Q: How can a nanobody grip a largely helical surface where hydrophobic side chains sit among acidic groups and several arginines? The target is a polymerase nucleotidyl transferase domain-containing protein from Cytophagales.

Target sequence: MKATTIDREFILETLRAIRDRLRTEFGIERIGLYGSFARNEQTEKSDIDLVYELAVGRHLVWQEKDRLYRILRRRLHRKIDLVNQEIMNPFVSYYMRKDVIYV

Starting nanobody: QVQLVESGGGLVQAEGSLRLSCLVSGDIPIPYIMGWYRQAPGKQREFVARILDADFKNYADSVRGRFTISKDNSKKTLYLQMGSLQPEDTAVYYCRLRSYGDYWGQGTQVTVSS

The two are predicted to dock like this:
């Protein structure tokens, strides 16, 4: 299916709707949008860039990462670049901090 | 153009119940998310509840456990079931549909008497 028109505010509202389940099921304490969608500079081909933070001591196994991705992908209707803040590339982290919006 | 029309408001005694409806008409942009907001006199509009689908609903702390959001896609209708109503719930209640655009209804008055 051709990607429908979505924007920053739709993504943020969607993340707010699912945030409680992300916390209870995956131990995600914070999830944020960064990159082109956060800046309202997205194109039809832009991926949604998301960063998440886990509770202290919490680790996601492969099955949990796959399920997390599927929950988000199905509701955001776009390819998602999903990154754990703790292991994020320092270069990317520097630029992410300039535009990130946490829910 | 998308239009949202709320109904079901009115006067109710404390501890009472009301069910609000929001009928959606027009060509709805997809994807979308819907919600309820309210505005009491002299206050800013505040979030009440939002629904993405049956599995993902979110509520303001002040209404959690008392209000239930739901929708019926075949009837293009969003619902807010309000229970254990208190005078603090008195407000104009607004339906919202968010997609690429942002759409609001005209509001329906809910008044909870002591």
């Amino acid at each position: 299916m051709k990607a429908t028109t979505i924007d920053r505010e739709f993504i943020l509202e969607t993340l707010r709707a699912i945030r409680d389940r992300l916390r209870t099921e995956f131990g995600i304490e914070r999830i944020g949008l960064y990159g082109s969608f956060a800046r309202n500079e997205q194109t039809e081909k832009s991926d949604i860039d998301l960063v998440y933070e886990l509770a202290v001591g919490r680790h996601l196994v492969w099955q949990e990462k796959d399920r997390l991705y599927r929950i988000l992908r199905r509701r955001l209707h776009r390819k998602i670049d999903l990154v754990n803040q703790e292991i994020m590339n320092p270069f990317v982290s520097y630029y992410m901090r300039k535009d990130v919006i946490y829910v | 153009q998308v239009q949202l029309v709320e109904s079901g408001g009115g006067l109710v005694q404390a501890e009472g119940s009301l069910r609000l409806s929001c009928l959606v008409s027009g060509d709805i942009p997809i994807p979308y998310i819907m919600g309820w907001y309210r505005q009491a006199p002299g206050k800013q509009r505040e979030f009440v509840a939002r629904i993405l689908d049956a599995d993902f609903k979110n509520y303001a702390d002040s209404v959690r456990g008392r209000f239930t959001i739901s929708k019926d896609n075949s009837k293009k209708t969003l619902y807010l079931q309000m229970g254990s109503l208190q005078p603090e719930d008195t407000a104009v209640y607004y339906c919202r549909l968010r997609s690429y655009g942002d759409y609001w209804g005209q509001g329906t008055q809910v008044t909870v008497s002591s």

A: It has to cover the hydrophobic surface while giving nearby charges suitable partners or access to water. Every structure and binding outcome discussed here is computed, and none is measured. Numbering runs sequentially along each chain, without an antibody scheme.

Binder P31 and I33 in CDR1 lie against target F10, CDR2 reaches target I18 and R75, and CDR3 meets target D7 and E13. Each design is built on and compared with the best so far, called the reference.

Q: What happens with F56L+Y100Q in the binder?

A: F56 in CDR2 rests against target I18, R21, I71 and R75, and Y100 in CDR3 against target T5. Predicted binding is sharply reduced, with no reliable pose. Leucine may fill the ring's space poorly, though either change could be responsible.

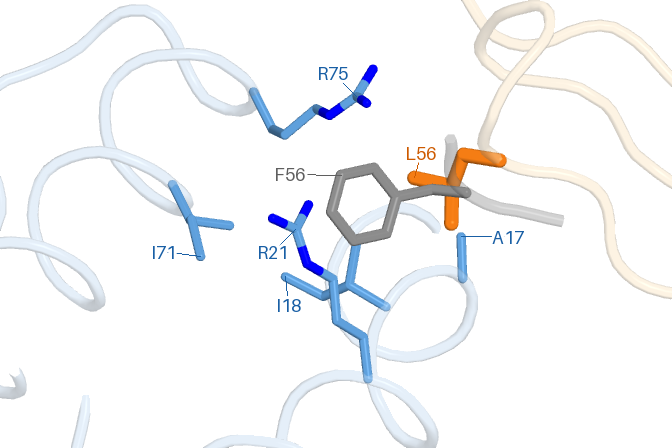
F56L beside target A17, I18, R21, I71 and R75, with the old side chain gray, the new one orange and target residues blue. Dashes in these pictures mark polar contacts in a single prediction; the text goes by what most predictions agree on, which may be fewer bonds.

Q: And I33Y+Y100E?

A: I33 contacts target F10 and E13, while Y100 meets target T5. The design comes out far behind in the prediction, and its placement is uncertain. Tyrosine may crowd position 33, and glutamate may be repelled by nearby target D7.

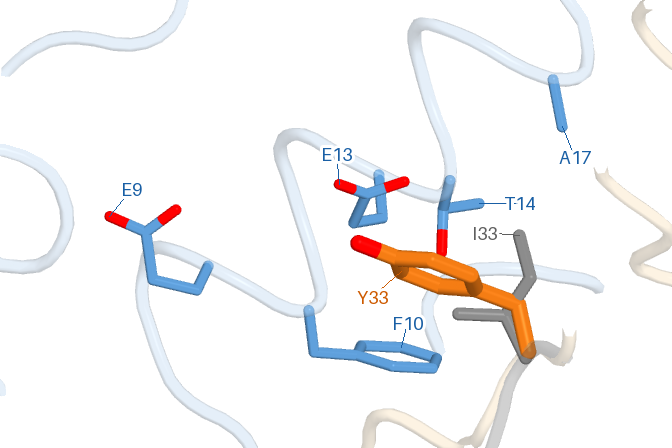
I33Y overlaid on the reference pose, near target F10, E13 and T14.

Q: What about smaller side chains, I33S+F56V?

A: I33 covers target F10 and E13, and F56 the patch around target I18 and I71. The pair is predicted to be strongly deleterious. No dependable complex emerges, plausibly because both changes strip away hydrophobic surface.

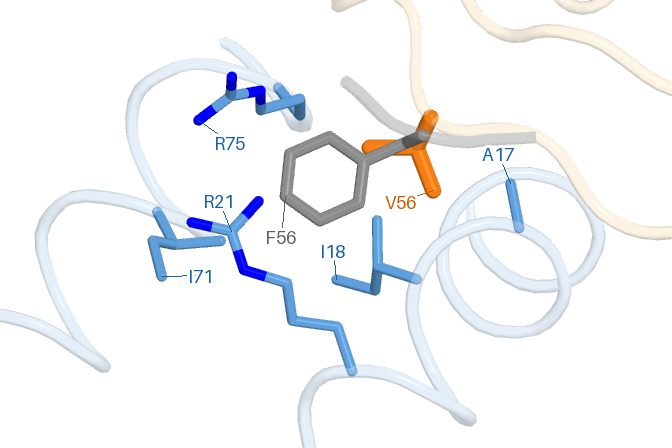
F56V overlaid on the reference pose, near target I18, R21, I71 and R75.

Q: How does Y32F+R50K fare?

A: Y32 in CDR1 only grazes target F10. R50 in CDR2 forms a salt bridge with target E13 and touches R16 and A17, with its charge close to target R16 and R19. Predicted binding is greatly reduced, and the pose is unresolved. Both changes are conservative, and the contacts do not explain the loss.

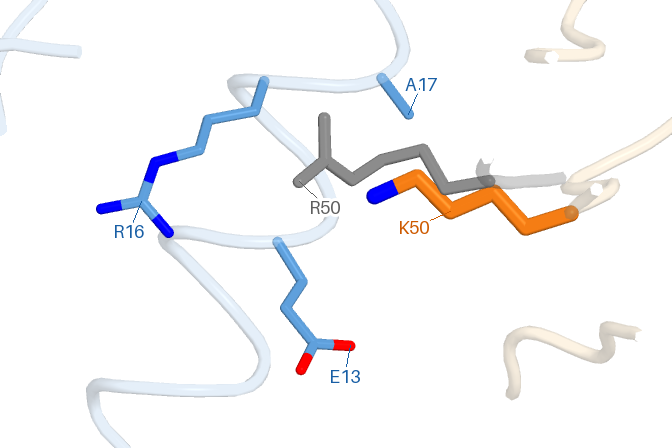
R50K beside target E13, R16 and A17.

Q: What does R98M+Y100M do in CDR3?

A: R98 pairs with target D7 and leans on E9, and Y100 touches target T5. This design falls far behind in the prediction, without a trustworthy pose. Methionine cannot form the salt bridge, which may account for part of the drop.

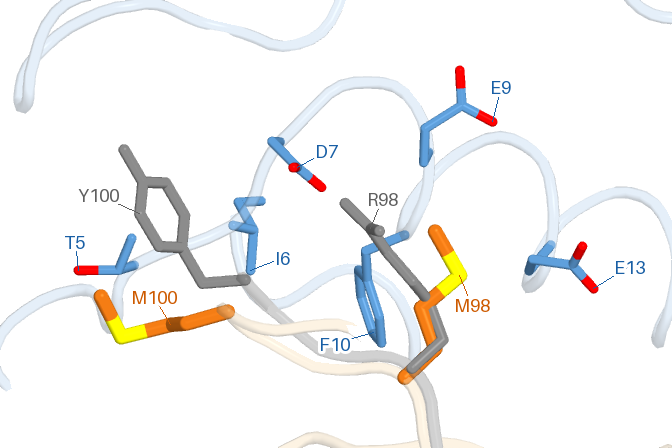
R98M+Y100M overlaid on the reference pose, near target T5, D7 and E9.

Q: And K57F+G101N?

A: K57 in CDR2 brushes target A17, and G101 in CDR3 has no consistent target contact. Predicted binding is improved, so this becomes the reference. F57 still only brushes A17 and N101 finds no steady partner, although binder Y100 gains contact with target A3. The benefit may be indirect, through loop shape, and cannot be assigned to either change.

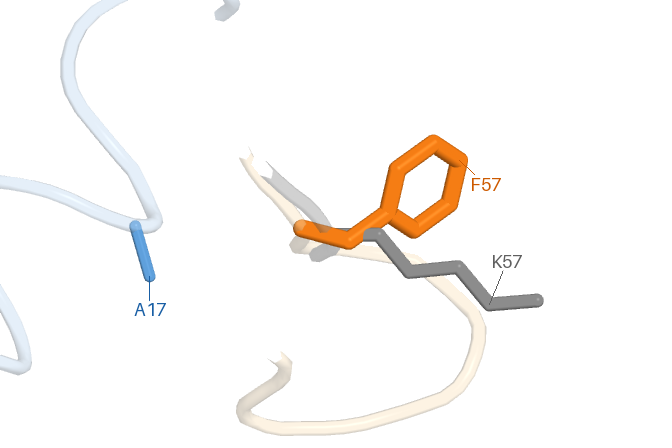
K57F beside target A17.

Q: What follows from P31F+N58W?

A: P31 nestles against target I6, F10 and H77. N58 in CDR2 lightly touches target R16, A17, R19 and D20. The changes are predicted to be highly deleterious, leaving no clear binding mode. The large rings may not fit these spaces.

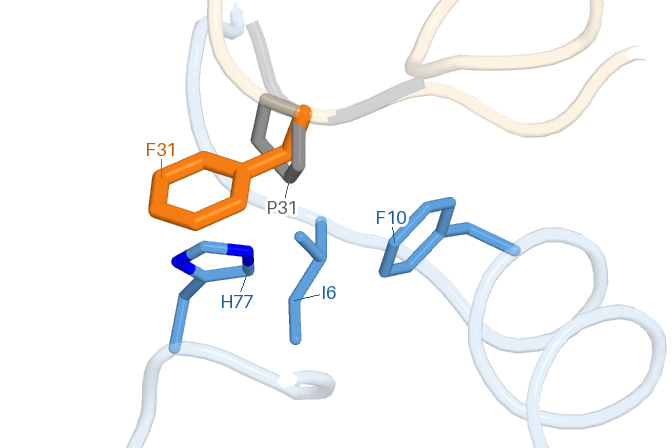
P31F overlaid on the reference pose, near target I6, F10 and H77.

Q: How about N58L+Y100W?

A: N58 skims target R16, A17, R19 and D20, and Y100 now lies on target A3 and T4. Predicted binding is much reduced, and no pose is reliable. Leucine may suit those mostly charged neighbours poorly, or tryptophan may be too bulky.

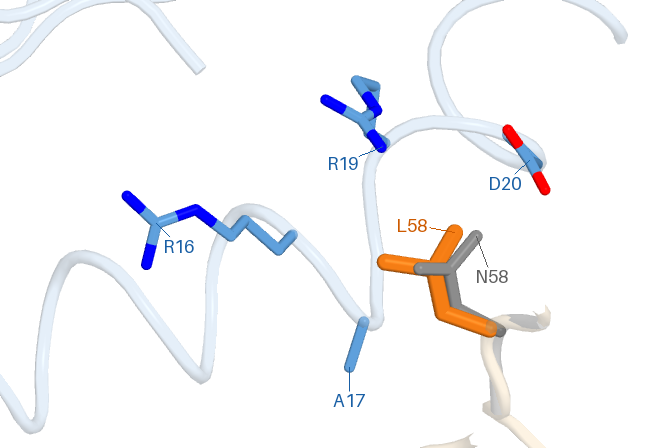
N58L overlaid on the reference pose, near target R16, A17, R19 and D20.

Q: And L52K+Y100T?

A: L52 in CDR2 lies against target R75, and Y100 against target A3 and T4. The design comes out far behind in the prediction, with its position unsettled. Lysine would put a positive charge beside an arginine, a likely contributor.

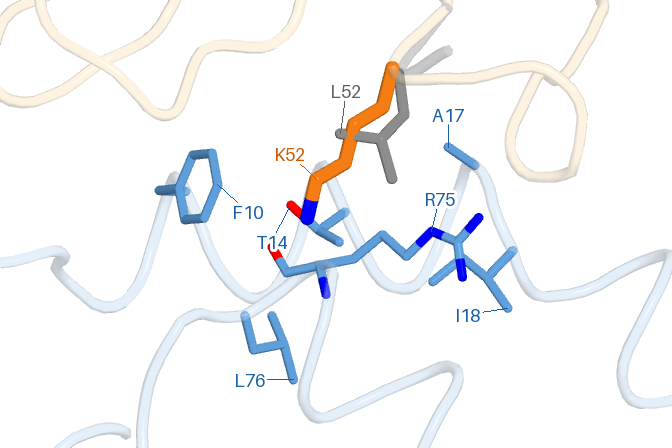
L52K overlaid on the reference pose, near target T14, I18 and R75.

Q: What if the same positions take L52S+Y100W?

A: Again the contacts at stake are with target R75, A3 and T4. Predicted binding is severely reduced, with no credible pose. Serine adds no charge, so losing leucine's hydrophobic bulk could matter in both designs, but both also replace Y100.

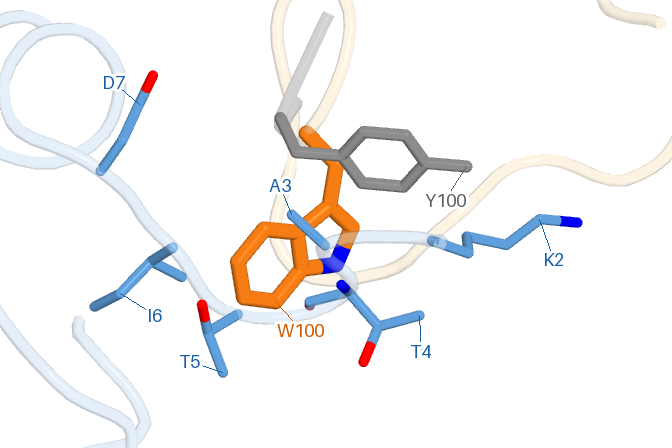
Y100W overlaid on the reference pose, along target K2 to D7.

Q: What about D55E+R98V?

A: D55 in CDR2 makes a salt bridge with target R75, while R98 makes one with target D7 and touches E9. The combination is predicted to be strongly deleterious, and the complex is poorly defined. Valine removes a charge and glutamate shifts one outward, so both pairings may suffer.

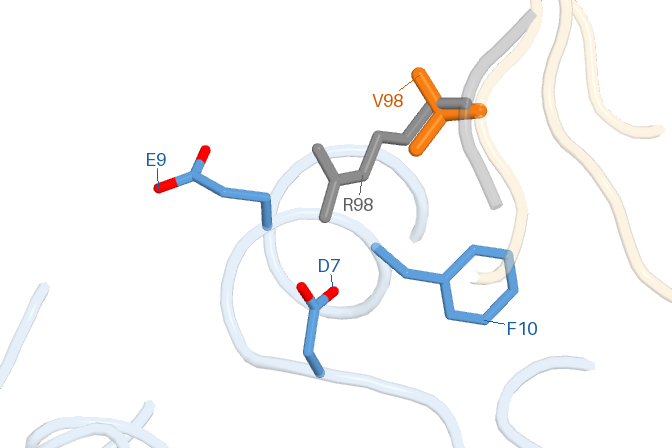
R98V overlaid on the reference pose, near target D7, E9 and F10.

Q: And N58D+Y100L?

A: N58 sits loosely by target R16, A17, R19 and D20, and Y100 rests on target A3 and T4. Predicted binding is essentially unchanged, and the reference stays. D58 settles against target A17 and L100 against target T5 and D7, while binder Y37 loses a hydrogen bond to target E13. A ring at position 100 seems dispensable here, though a gain from one change could mask a loss from the other.

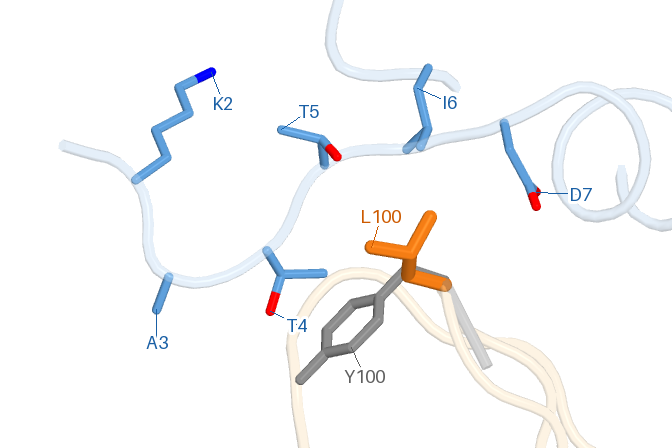
Y100L along target K2 to D7.

Q: How does I30T+N58E compare?

A: I30 in CDR1 has no lasting target contact, and N58 only grazes target R16, A17, R19 and D20. The design comes out ahead in the prediction and becomes the reference. E58 lies against target R16 and forms a salt bridge with R19, while T30 just reaches target H77.

Binder I33 and L52 gain contact with target T14, and L52 with target A17. Binder R50 draws away from target R16 and R19, and binder Y37 loses its bond to target E13. Glutamate probably reaches a charge that the shorter aspartate does not, although I30T may contribute.

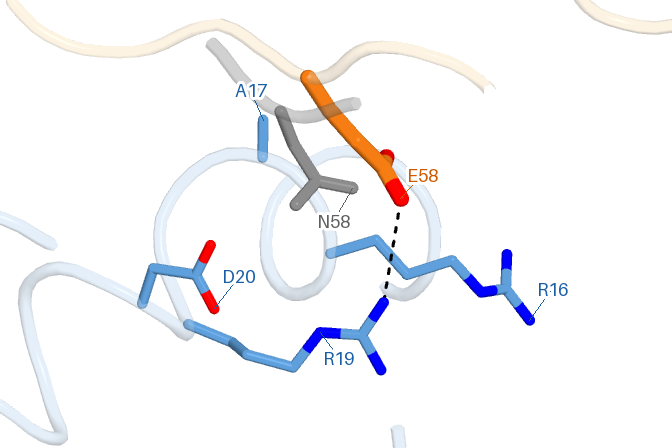
N58E beside target R16, A17, R19 and D20.

Q: What does R50N+R98K do?

A: R50 now touches target E13 and A17, still near the positive charge of target R16, and R98 pairs with target D7. The changes are predicted to be beneficial, and both enter the reference. N50 hydrogen-bonds to target E13, and K98 keeps the salt bridge while lying against target E9 and F10.

Binder D55 gains a salt bridge with target R75, F56 a contact with target A17, and Y100 a backbone-to-backbone hydrogen bond with target T5. Binder I33, L52 and Y100 lose contact with target T14, A17 and A3, respectively. Asparagine plausibly relieves repulsion while still engaging E13, but its share cannot be separated from lysine's.

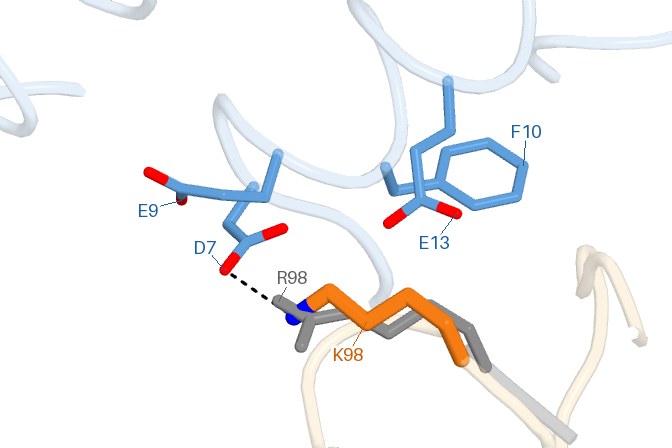
R98K beside target D7, E9, F10 and E13.

Q: And P31V+Y100N?

A: P31 touches target I6, F10 and H77, while Y100 runs along target T4 to D7, backbone-bonded to T5. Predicted binding is greatly reduced. Yet V31 keeps proline's partners, and N100 keeps the backbone bond and contact with target T5 and I6. Target A17 loses binder F56 and gains L52 and E58. Less coverage at position 100 or lost proline rigidity may matter, but the contacts hardly explain so large a drop.

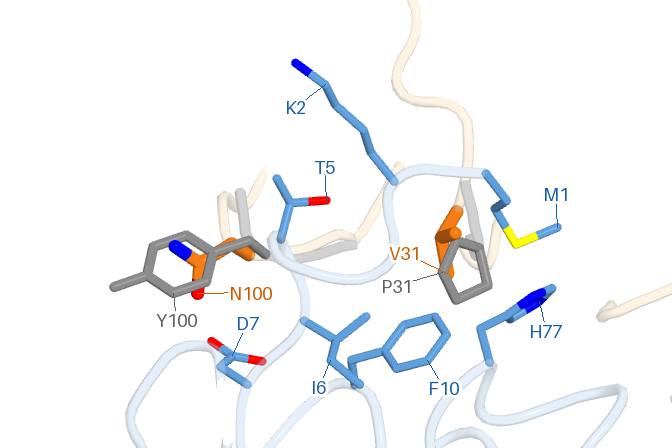
P31V+Y100N beside target T5, I6, D7, F10 and H77.

Q: What about D53P+F56S in CDR2?

A: D53 forms a salt bridge with target R75, and F56 contacts target A17, I18, R21, I71 and R75. The design lands far behind in the prediction and cannot be placed reliably. Losing both charge and ring probably undermines the hold around R75, and proline may distort the loop.

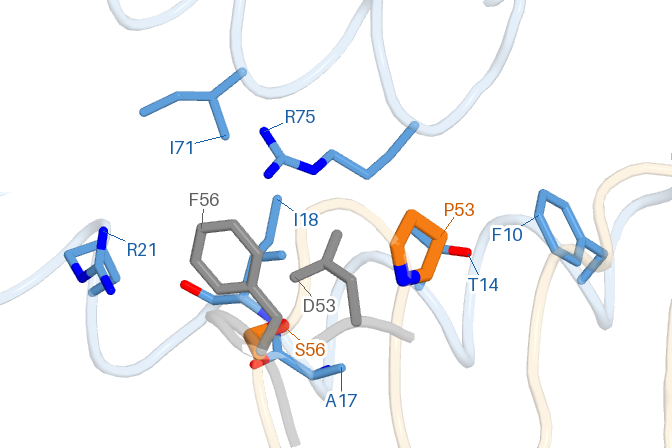
D53P+F56S overlaid on the reference pose, near target I18, R21, I71 and R75.

Q: And P31G+I33S in CDR1?

A: Both residues touch target F10, with P31 also on target I6 and H77 and I33 on target E13. Predicted binding is sharply reduced, with no convincing pose. The replacements likely leave F10 less covered and the loop more flexible.

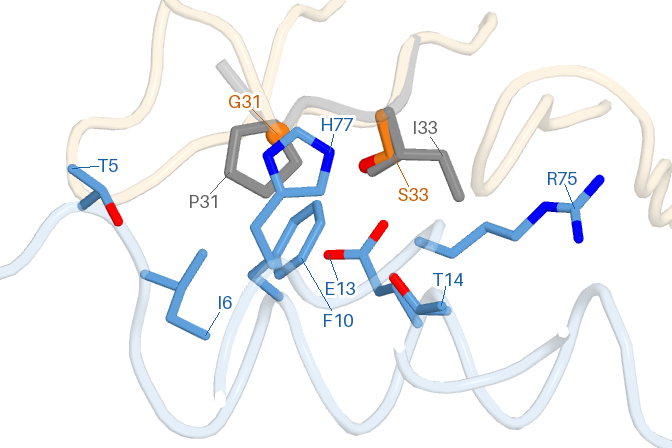
P31G+I33S overlaid on the reference pose, near target I6, F10, E13 and H77.

Q: How does D53T+S99I fare?

A: D53 pairs with target R75, while S99 in CDR3 skims target T5, D7 and F10. The changes are predicted to be highly deleterious, and the binding mode is uncertain. As with D53P, the missing negative charge is a plausible cause, though isoleucine could also crowd CDR3.

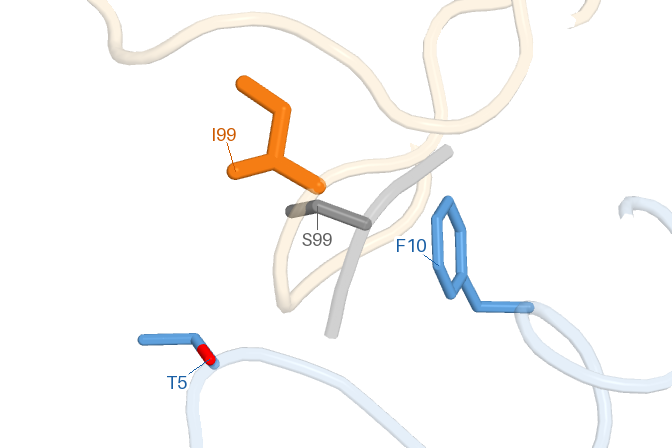
S99I overlaid on the reference pose, near target T5 and F10.

Q: And F56M+K98N?

A: F56 spans target A17, I18, R21, I71 and R75, and K98 pairs with target D7 while touching E9 and F10. This design comes out far behind in the prediction. M56 retains only target I18 and R21, and N98 hydrogen-bonds to target E13 in place of the salt bridge. Binder L52 and D55 lose target R75, and Y100 loses its backbone bond to target T5. Both ends of the interface appear to loosen.

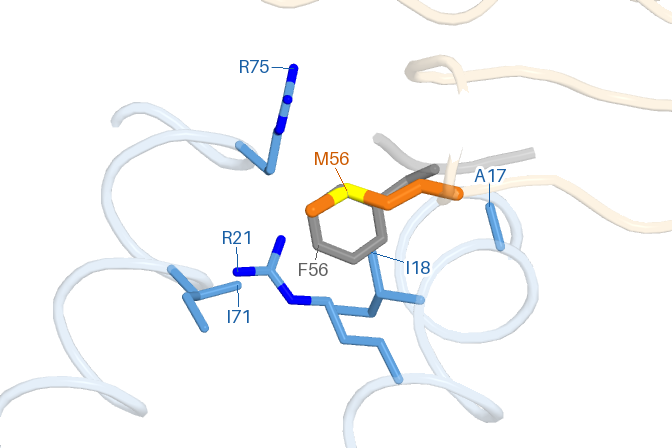
F56M beside target A17, I18, R21, I71 and R75.

Q: Which design is best overall?

A: It is the one carrying I30T+R50N+K57F+N58E+R98K+G101N. Its predicted binding is greatly improved over the start, and its interface is modelled with confidence.

Final sequence: QVQLVESGGGLVQAEGSLRLSCLVSGDIPTPYIMGWYRQAPGKQREFVANILDADFFEYADSVRGRFTISKDNSKKTLYLQMGSLQPEDTAVYYCRLKSYNDYWGQGTQVTVSS

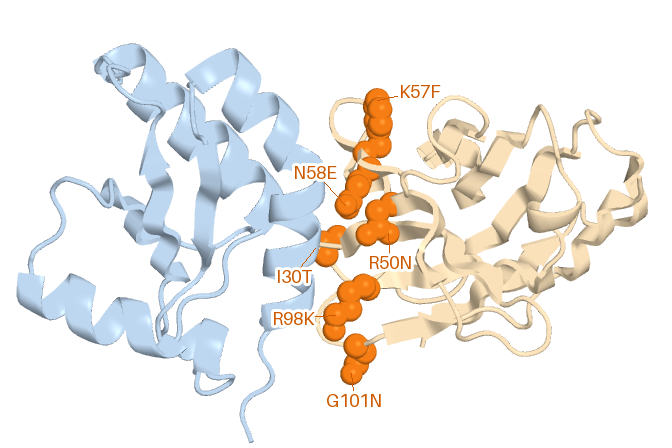
The whole final complex, with the target pale blue, the binder pale orange and side chains that differ from the start as orange spheres.

Q: What does this target want from a binder?

A: The predictions favor hydrophobic cover in two places: compact P31 and I33 over target F10, and L52 with aromatic F56 around target I18 and R75. Around these they favor matched charges, with binder D53 and D55 facing target R75, E58 facing target R19, K98 facing target D7, and R96, never varied, facing target E13. Neutral N50 also bonds to target E13, and Y100 follows target T4 to D7, though leucine there is tolerated alongside N58D.

Because the changes come in pairs, lessons about single positions remain inferences. The predictions argue against replacing the F56 ring, shrinking or enlarging P31 and I33, making L52 polar, putting a hydrophobic residue at binder position 58, or removing the charge at binder positions 53 and 98.